The target is a HIT domain-containing protein.

Target sequence: MNDCIFCKIVKGDIPCFKVYEDEKFLGFLDIKPLNPGNSLLITKEHYRWVYDVPGFGNYWEAAKKLALATQKVVRSNSINFLTLGYEVPHAHIRIVPRFENDGHIDGIRTTAIKQIPKEEMKQIAEKINKITSG

Starting minibinder: SLTKEEEELIEFLQKRLSELEEFFSSEKYEKHRIYVVQAKLMLDYIAFLVEYPKRRKKLLKDVVKMYEESKKAKEEIENQ

In silico complex, binder last:
């Protein structure tokens, strides 16, 4: 766990664009986003898989809260959830806003990263965080 | 903002880590590949979000160490 990048983000050693926080969970924008507002909702404690997380239902309630706030801010048509987990071995839910003609034609293309300016990402995160912390 | 020296180091590390990731592409090297992928992701965060120079320097040293460990692992495999 000492070399887990998500554990470093939870500790504050690596910064993030925070969009959600409670006692057990932290949400932040993916810096390699598949669409504007794409975020990751992680557990603060290190678990390998989403289904290892105690309070599994509460985890998905947090994911729903973050997803709805995100949809409102970015005005997406829908939200997709993914729990792949092969690159970072720390439980995370990928929350991907979907838009008409967004390039994910036959489903989510996890290598189709969108170029979003840092300032735009900061503004999106601030707006989402304002909703989820309220 | 990144110094020119930091930009050059990050570019160097990204290139070398990508070569190591490719070397570790087979299933039997999965642990090495995951370690390299996390090092690459740390560089992305450093470049994109770490604005405080002292913190960048510390994190870059961590990535250099990860690179050197992964390079050594590759060399040990090649010498078998």
């Amino acid at each position: 766990m000492n070399d887990c990048i998500f554990c470093k983000i939870v500790k504050g050693d690596i910064p993030c664009f925070k969009v959600y926080e409670d006692e057990k969970f932290l949400g932040f924008l993916d810096i390699k986003p598949l669409n504007p507002g794409n975020s990751l909702l992680i557990t603060k404690e290190h678990y390998r898989w989403v289904y290892d997380v105690p309070g599994f239902g509460n985890y998905w309630e947090a994911a729903k809260k973050l997803a709805l706030a995100t949809q409102k801010v970015v005005r997406s048509n829908s939200i997709n959830f993914l729990t792949l987990g092969y690159e970072v071995p720390h439980a995370h839910i990928r929350i991907v806003p979907r838009f008409e003609n967004d390039g994910h034609i036959d489903g989510i293309r996890t290598t189709a990263i969108k170029q979003i300016p840092k300032e735009e990402m900061k503004q999106i995160a601030e707006k989402i965080n304002k909703i989820t912390s309220g | 903002s990144l110094t020119k020296e930091e930009e050059e180091l990050i570019e160097f590390l990204q290139k070398r880590l990508s070569e190591l990731e490719e070397f570790f592409s087979s299933e039997k090297y999965e642990k090495h590949r995951i370690y390299v992928v996390q090092a690459k992701l740390m560089l992305d965060y450093i470049a994109f979000l770490v604005e405080y120079p002292k913190r960048r320097k510390k994190l870059l040293k961590d990535v250099v160490k990860m690179y050197e460990e992964s390079k050594k692992a590759k060399e040990e495999i090649e010498n078998q």

All structures and effects on binding described here are a model's predictions, and none has been measured.

## Round 1: positions 49 and 59

The variant carrying Leu49→Val and Leu59→Phe is predicted to be a far worse binder than the starting design, which serves as the first reference. In the binder's second helix, Leu49 lies against the target's Pro15, Cys16 and Phe17, and the shorter valine gives up Cys16. In the third helix, Phe59 keeps target Ile14 and adds Asp13, while binder Met42 loses target Ile5. Poorer hydrophobic fit is a plausible cause, though either edit could be responsible. Both are dropped.

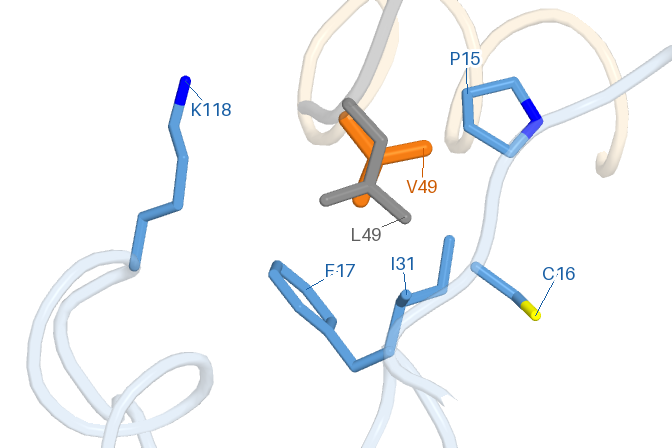
Leu49→Val beside target Pro15, Cys16 and Phe17, with the old side chain gray, the new one orange and target residues blue. Dashes in these pictures mark polar contacts in a single prediction; the text goes by what most predictions agree on, which may be fewer bonds.

## Round 2: position 42

For Met42→Phe, the predicted verdict is a roughly equivalent binder. Methionine, in the second helix, touches the target's Ile5, Lys8 and Ile14, and the ring retains Lys8 and Ile14. Binder Gln38 gains target Pro89 as binder Leu59 loses target Ile14. The site seems to accept another large hydrophobic group without benefit, and methionine stays.

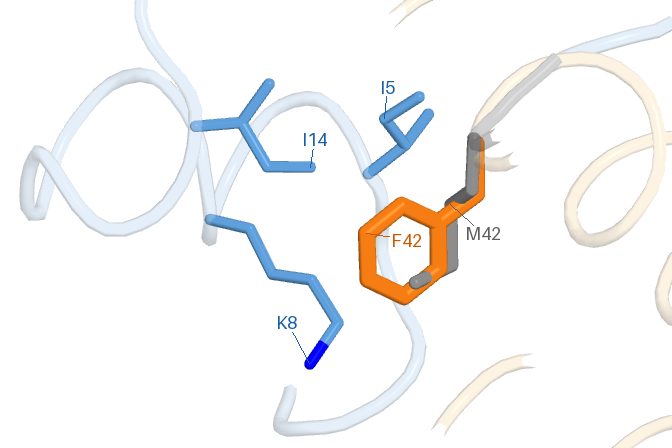
Met42→Phe with target Ile5, Lys8 and Ile14.

## Round 3: positions 37 and 45

With Val37→Leu and Tyr45→Met, the binder is expected to hold the target far less strongly. Both sit in the second helix. Leu37 loses valine's contact with target Glu87. Tyr45 spans the target's Ile5, Ile9, Ile14 and Ile31, a greasy patch suited to a broad ring, and methionine misses Ile9. New contacts form elsewhere, but the salt bridge from binder Glu51 to target Lys118 is among several lost. Neither edit is kept.

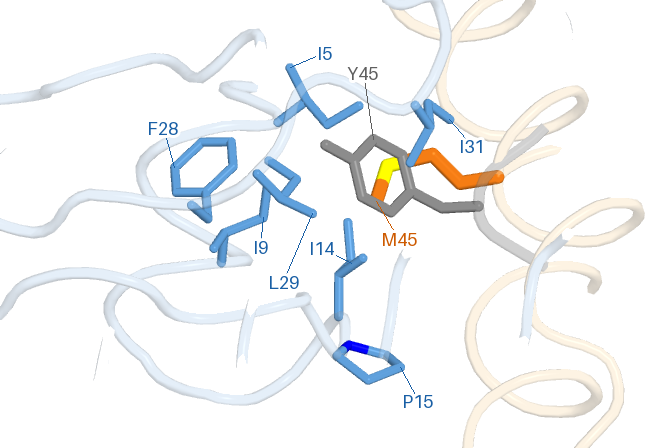
Tyr45→Met among target Ile5, Ile9, Ile14 and Ile31.

## Round 4: positions 35 and 38

The model estimates that Tyr35→His with Gln38→Arg greatly diminishes binding. In the reference, these second-helix residues meet the start of the target chain: Tyr35 rests against Asp3, and Gln38 hydrogen-bonds to the backbone of Ile5. The variant cannot be placed reliably on the target, so its contacts offer no explanation. The reference stands.

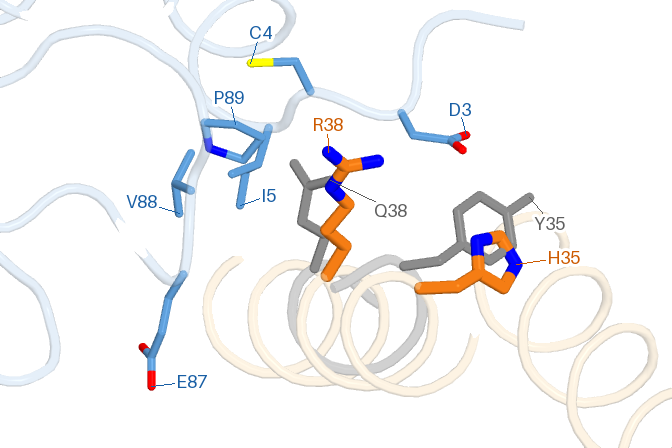
Gln38→Arg and Tyr35→His near target Asp3, Ile5 and Pro89.

## Round 5: positions 34, 35, 38 and 51

Ile34→Gly, Tyr35→Phe, Gln38→Arg and Glu51→Asp yield a binder predicted to grip far less firmly. Glycine has no side chain to take Ile34's place against target Pro89, and Phe35 only grazes target Asp3. Arg38 reaches Pro89 but lacks the hydrogen bond to target Ile5. Asp51 preserves the salt bridge to target Lys118. Arg38 is shared with the previous variant, which casts suspicion on it without isolating it. All four edits are discarded.

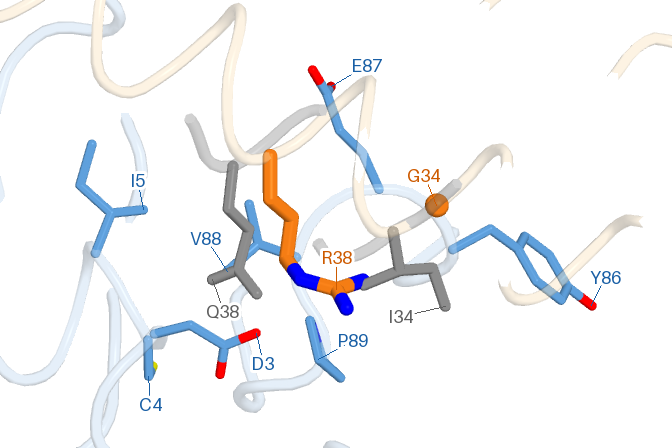
Gln38→Arg and Ile34→Gly near target Ile5, Glu87 and Pro89.

## Round 6: positions 41, 44, 49 and 59

The variant with Leu41→Lys, Asp44→Glu, Leu49→Met and Leu59→Phe is modelled as a worse binder than the reference. The contacts do not show why. Lys41 keeps target Ile5, reaches Val88 and forms a salt bridge with Glu87. Glu44 still pairs with target Lys32, Met49 keeps leucine's partners, and Phe59 again adds target Asp13. The cost of partly burying a charge beside Ile5 could outweigh the new bridge, but that is conjecture. The set is not adopted.

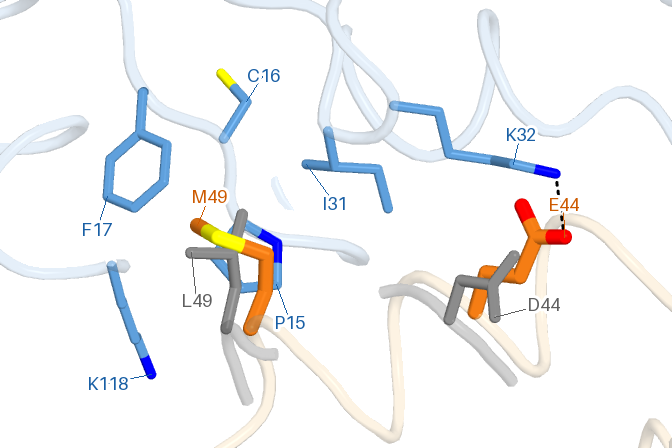
Leu49→Met and Asp44→Glu with target Pro15, Cys16, Phe17 and Lys32.

## Round 7: position 65

For Lys65→Arg, the predicted verdict is an improved binder. Lysine at this third-helix position has no lasting partner, whereas arginine forms a salt bridge with target Asp3. Its longer reach and flat guanidinium group probably suit the carboxylate. Nearby, binder Tyr35 gains a hydrogen bond to Asp3, binder Asp62 pairs with target Lys8, and binder Gln38 touches target Pro89. This variant becomes the reference.

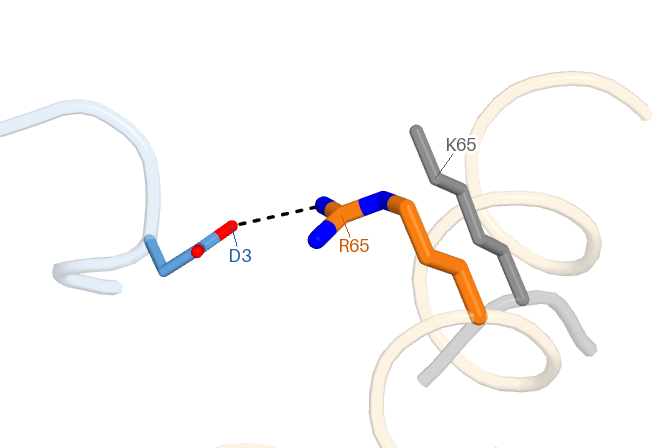
Lys65→Arg with target Asp3.

## Round 8: position 44

Given Asp44→Glu alone, the binder is expected to bind about as strongly as before. Either acid reaches from the second helix to form a salt bridge with target Lys32, and the longer glutamate also lies against the lysine. The extra contact brings no evident benefit, and binder Glu69 now sits near the like-charged target Asp3. Aspartate remains.

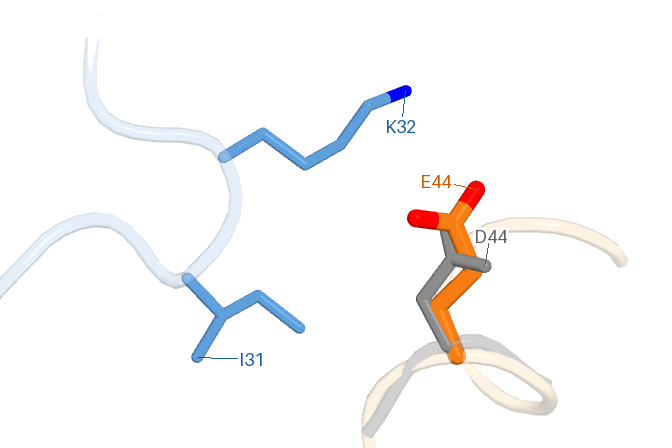
Asp44→Glu beside target Ile31 and Lys32.

## Round 9: positions 48 and 51

By the model's estimate, Phe48→Asn with Glu51→Thr sharply weakens binding. Phe48, near the end of the second helix, nestles against the target's Ile31, Lys118 and Met121. Asparagine keeps only the backbone hydrogen bond to Lys118. In the following loop, threonine cannot reproduce Glu51's salt bridge to that lysine. Hydrophobic cover and a charge pair vanish together, so their shares are unknown. Both edits are dropped.

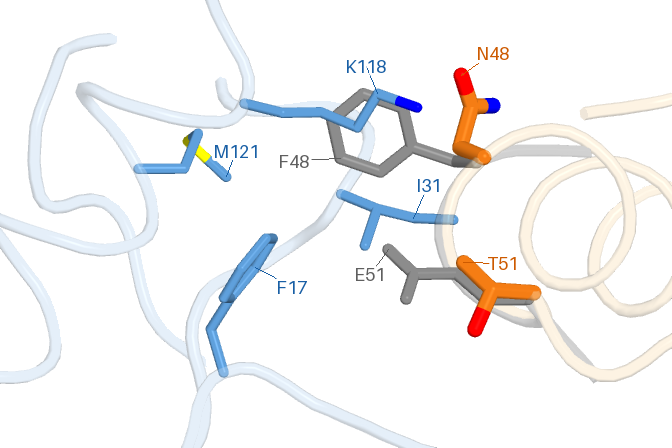
Phe48→Asn and Glu51→Thr with target Ile31, Lys118 and Met121.

## Round 10: positions 38, 41, 49 and 50

Gln38→Asn, Leu41→Ile, Leu49→Ile and Val50→Gln give a binder predicted to grip less firmly than the reference. Asn38, a carbon shorter, only brushes the target and loses the hydrogen bond to its Ile5, though Ile41 still touches that residue. Ile49 gains a backbone hydrogen bond to target Lys118 but leaves Phe17 and Ile31. In the loop, Gln50 abandons target Pro15. These losses plausibly outweigh scattered gains elsewhere, and nothing is carried forward.

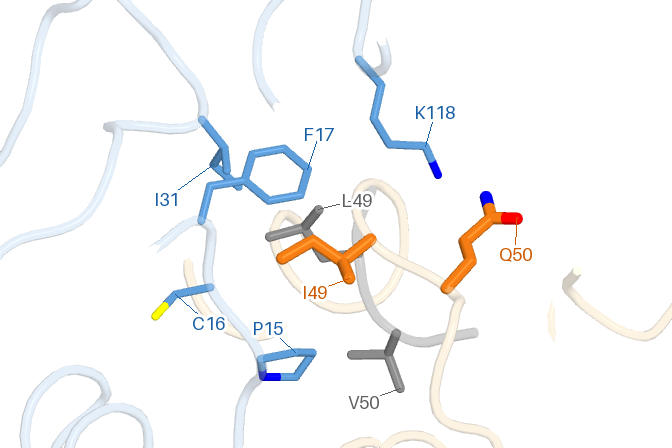
Leu49→Ile and Val50→Gln near target Pro15, Cys16 and Phe17.

## Round 11: positions 35 and 36

The variant with Tyr35→Lys and Val36→Ala is predicted to be a better binder than the reference. Lysine replaces tyrosine's hydrogen bond and contact to target Asp3 with a salt bridge, joining binder Arg65 at that acid. Binder Met66 also settles against Asp3, although binder Glu69 lies close by. Position 36 has no regular target contact either way. The charge pair is the likelier cause, but an indirect effect of helix-favoring alanine cannot be excluded. Both edits enter the reference.

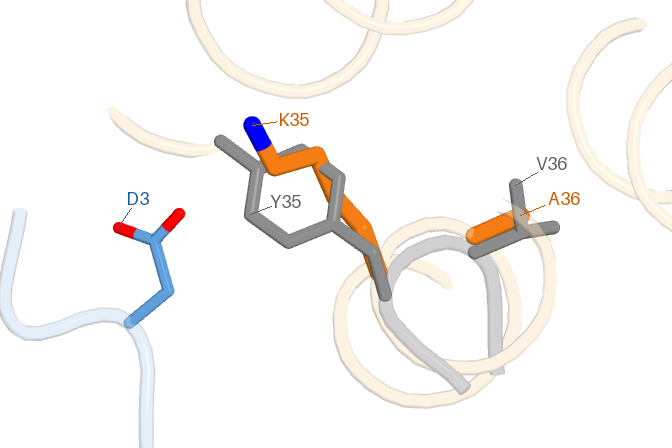
Tyr35→Lys and Val36→Ala with target Asp3.

## Round 12: positions 26 and 44

For Ser26→Glu with Asp44→Glu, the computed verdict is an essentially equivalent binder. Position 26 lies in a binder loop and engages the target in neither form. Glu44 again preserves the bridge to target Lys32 while leaning on its side chain. With so little changed at the interface, the reference stays.

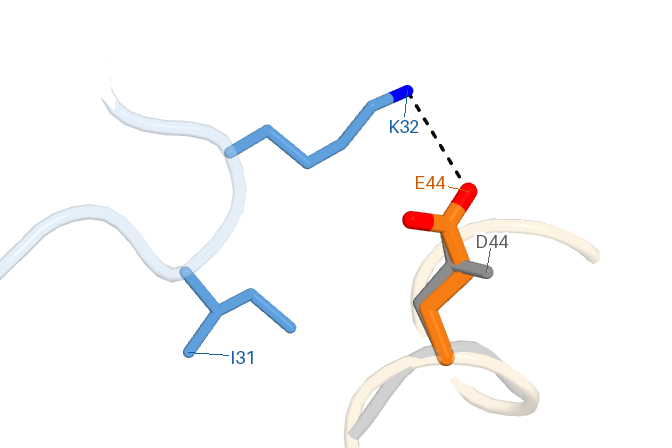
Asp44→Glu with target Ile31 and Lys32.

## Round 13: positions 48, 50, 59 and 66

With Phe48→Leu, Val50→Thr, Leu59→Pro and Met66→Gln, the binder is expected to bind far more weakly. The original residues supply nonpolar contacts: Phe48 to the target's Ile31, Lys118 and Met121, Val50 to its Pro15, Leu59 to its Ile14 and Met66 to its Asp3. The model finds no trustworthy arrangement for the variant. Proline may disrupt the third helix, but no single cause can be assigned. All are rejected.

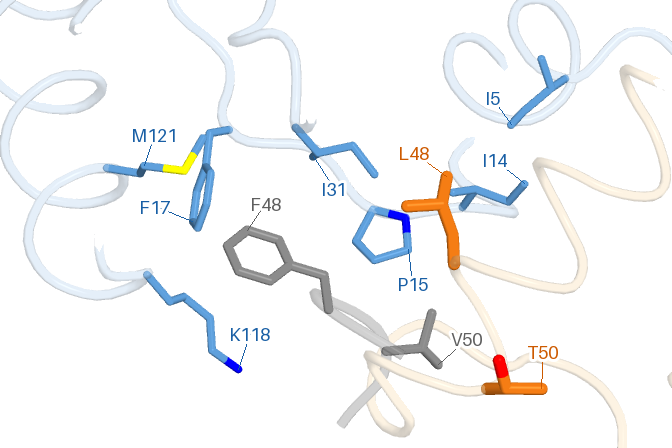
Phe48→Leu and Val50→Thr, overlaid on the reference's pose, near target Pro15, Ile31, Lys118 and Met121.

## Round 14: position 42

The model estimates that Met42→Arg greatly reduces binding. Arginine hydrogen-bonds to the backbone of target Asp3, but leaves methionine's partners Ile5 and Ile14 and brings a positive charge up to Lys8. Farther along, binder Asp44 loses its bridge to target Lys32, and binder Phe48 shifts away from target Met121 and loses its hydrogen bond to Lys118. Since phenylalanine is tolerated here, charge seems a likelier problem than bulk. Methionine is retained.

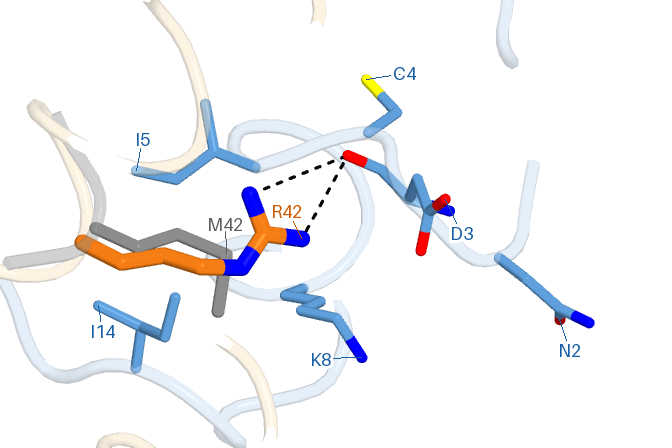
Met42→Arg among target Asp3, Ile5, Lys8 and Ile14.

## Round 15: position 37

Val37→Ile yields a binder predicted to grip about as firmly as the reference. Both side chains rest against target Glu87, a contact that leucine lacks in round 3. Branching close to the backbone may suit this spot, though that round also changes Tyr45. Valine stays.

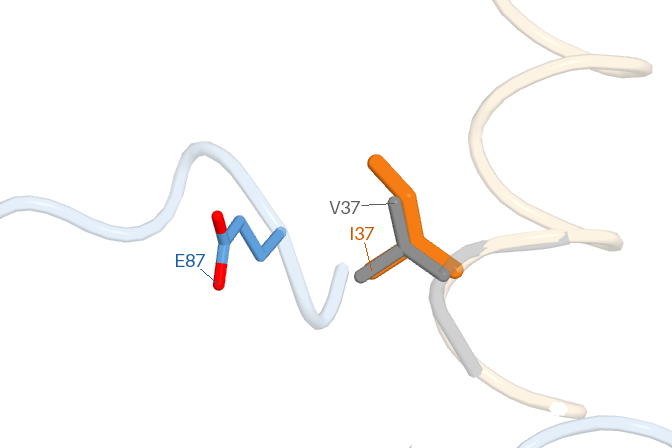
Val37→Ile beside target Glu87.

## Round 16: positions 37 and 44

The variant combining Val37→Ile and Asp44→Glu is modelled as roughly as good a binder as the reference. Ile37 touches target Glu87 and Glu44 pairs with target Lys32, much as their shorter counterparts do. Two conservative edits show no added benefit together, and the reference is unchanged.

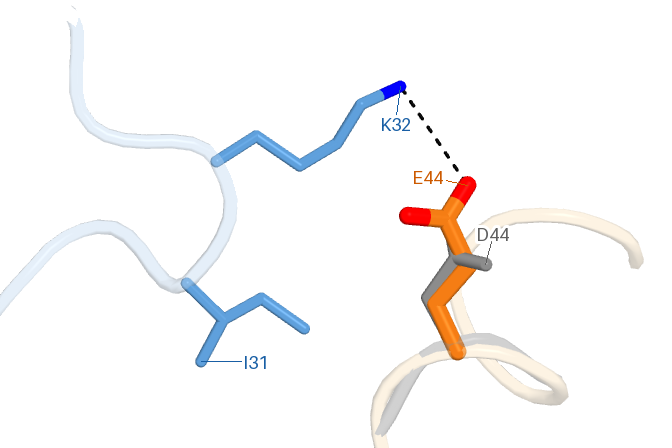
Asp44→Glu next to target Ile31 and Lys32.

## Round 17: positions 38, 48, 55 and 65

For Gln38→His, Phe48→Tyr, Arg55→Gln and Arg65→Lys, the predicted verdict is an impaired binder. His38 keeps the hydrogen bond to target Ile5 and widens its contacts, while Tyr48 trades target Met121 for Phe17. In the third helix, Gln55 loses arginine's hydrogen bond to the backbone of target Asp13, and Lys65 loses the bridge to target Asp3. That reversal of round 7 is a natural suspect, though the others may contribute. The set is discarded.

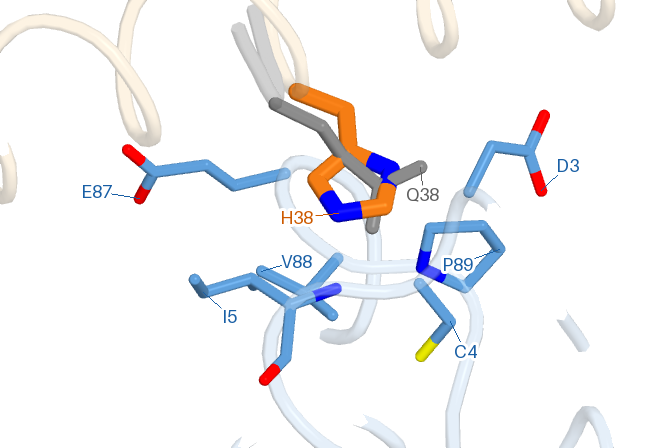
Gln38→His with target Cys4, Ile5, Val88 and Pro89.

## Round 18: positions 37, 44, 52 and 55

Given Val37→Ile, Asp44→Glu, Tyr52→Glu and Arg55→Gln, the binder is expected to bind more strongly. The first two behave as in round 16, where they are neutral, which points toward the other pair or the combination. Yet loop position 52 has no persistent target contact before or after, and Gln55 here simply keeps arginine's hydrogen bond to the backbone of target Asp13. The contacts do not explain the gain. All four edits pass into the reference.

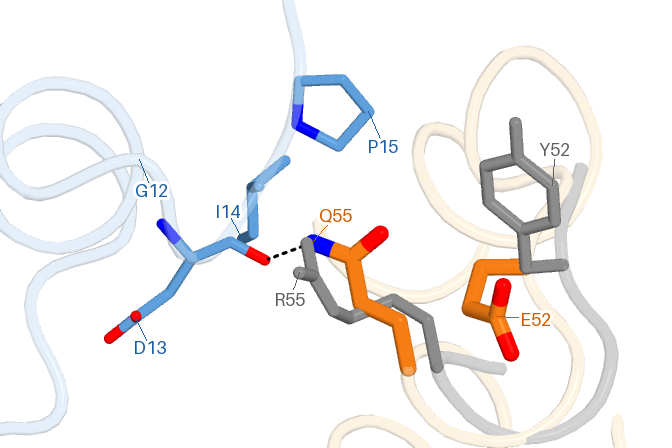
Arg55→Gln and Tyr52→Glu near target Asp13, Ile14 and Pro15.

## Round 19: position 49

The model estimates that Leu49→Glu diminishes binding. Glutamate keeps leucine's contacts with the target's Pro15, Phe17 and Ile31, and adds Cys16, including a hydrogen bond to its backbone. That bond probably fails to repay the cost of drawing a carboxylate out of water onto a nonpolar surface. Leucine stays.

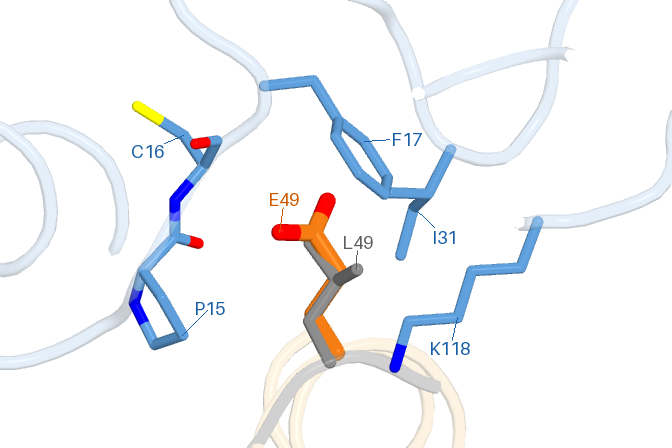
Leu49→Glu with target Pro15, Cys16, Phe17 and Ile31.

## The final design and the target's preferences

The best design is the one from round 18: SLTKEEEELIEFLQKRLSELEEFFSSEKYEKHRIKAIQAKLMLEYIAFLVEEPKQRKKLLKDVVRMYEESKKAKEEIENQ

It carries Tyr35→Lys, Val36→Ala, Val37→Ile, Asp44→Glu, Tyr52→Glu, Arg55→Gln and Lys65→Arg. It is predicted to bind far better than the starting design, with a confidently modelled interface.

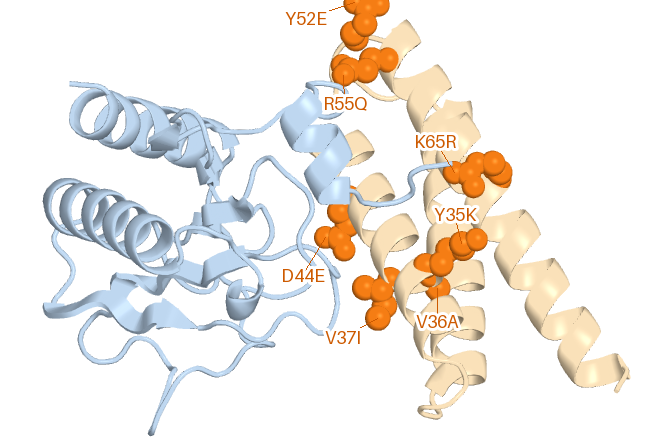
The final complex, with the target pale blue, the binder pale orange and side chains that differ from the start as orange spheres.

The predictions favor a hydrophobic core along the binder's second helix. Leu41 and methionine or phenylalanine at 42 meet the target's Ile5 region, Tyr45 covers its isoleucine cluster, Phe48 meets its Ile31 and Met121, and Leu49 fits against its Pro15 and Phe17. Ile34, valine or isoleucine at 37, Val50 and Leu59 extend this surface. Several of these preferences rest only on combined edits.

Around the core, the predictions favor complementary polar groups on the binder: Arg65 and probably Lys35 for target Asp3, either acid at 44 for target Lys32, and acids at 51 and 62 for target Lys118 and Lys8. Gln38 and Gln55 supply hydrogen bonds to the target's backbone.

They most clearly disfavor charge in the core, namely arginine at 42 and glutamate at 49, even when it brings a new hydrogen bond. With less certainty, they also argue against shrinking the rings at 45 and 48, placing arginine or asparagine at 38, and putting phenylalanine or proline at 59.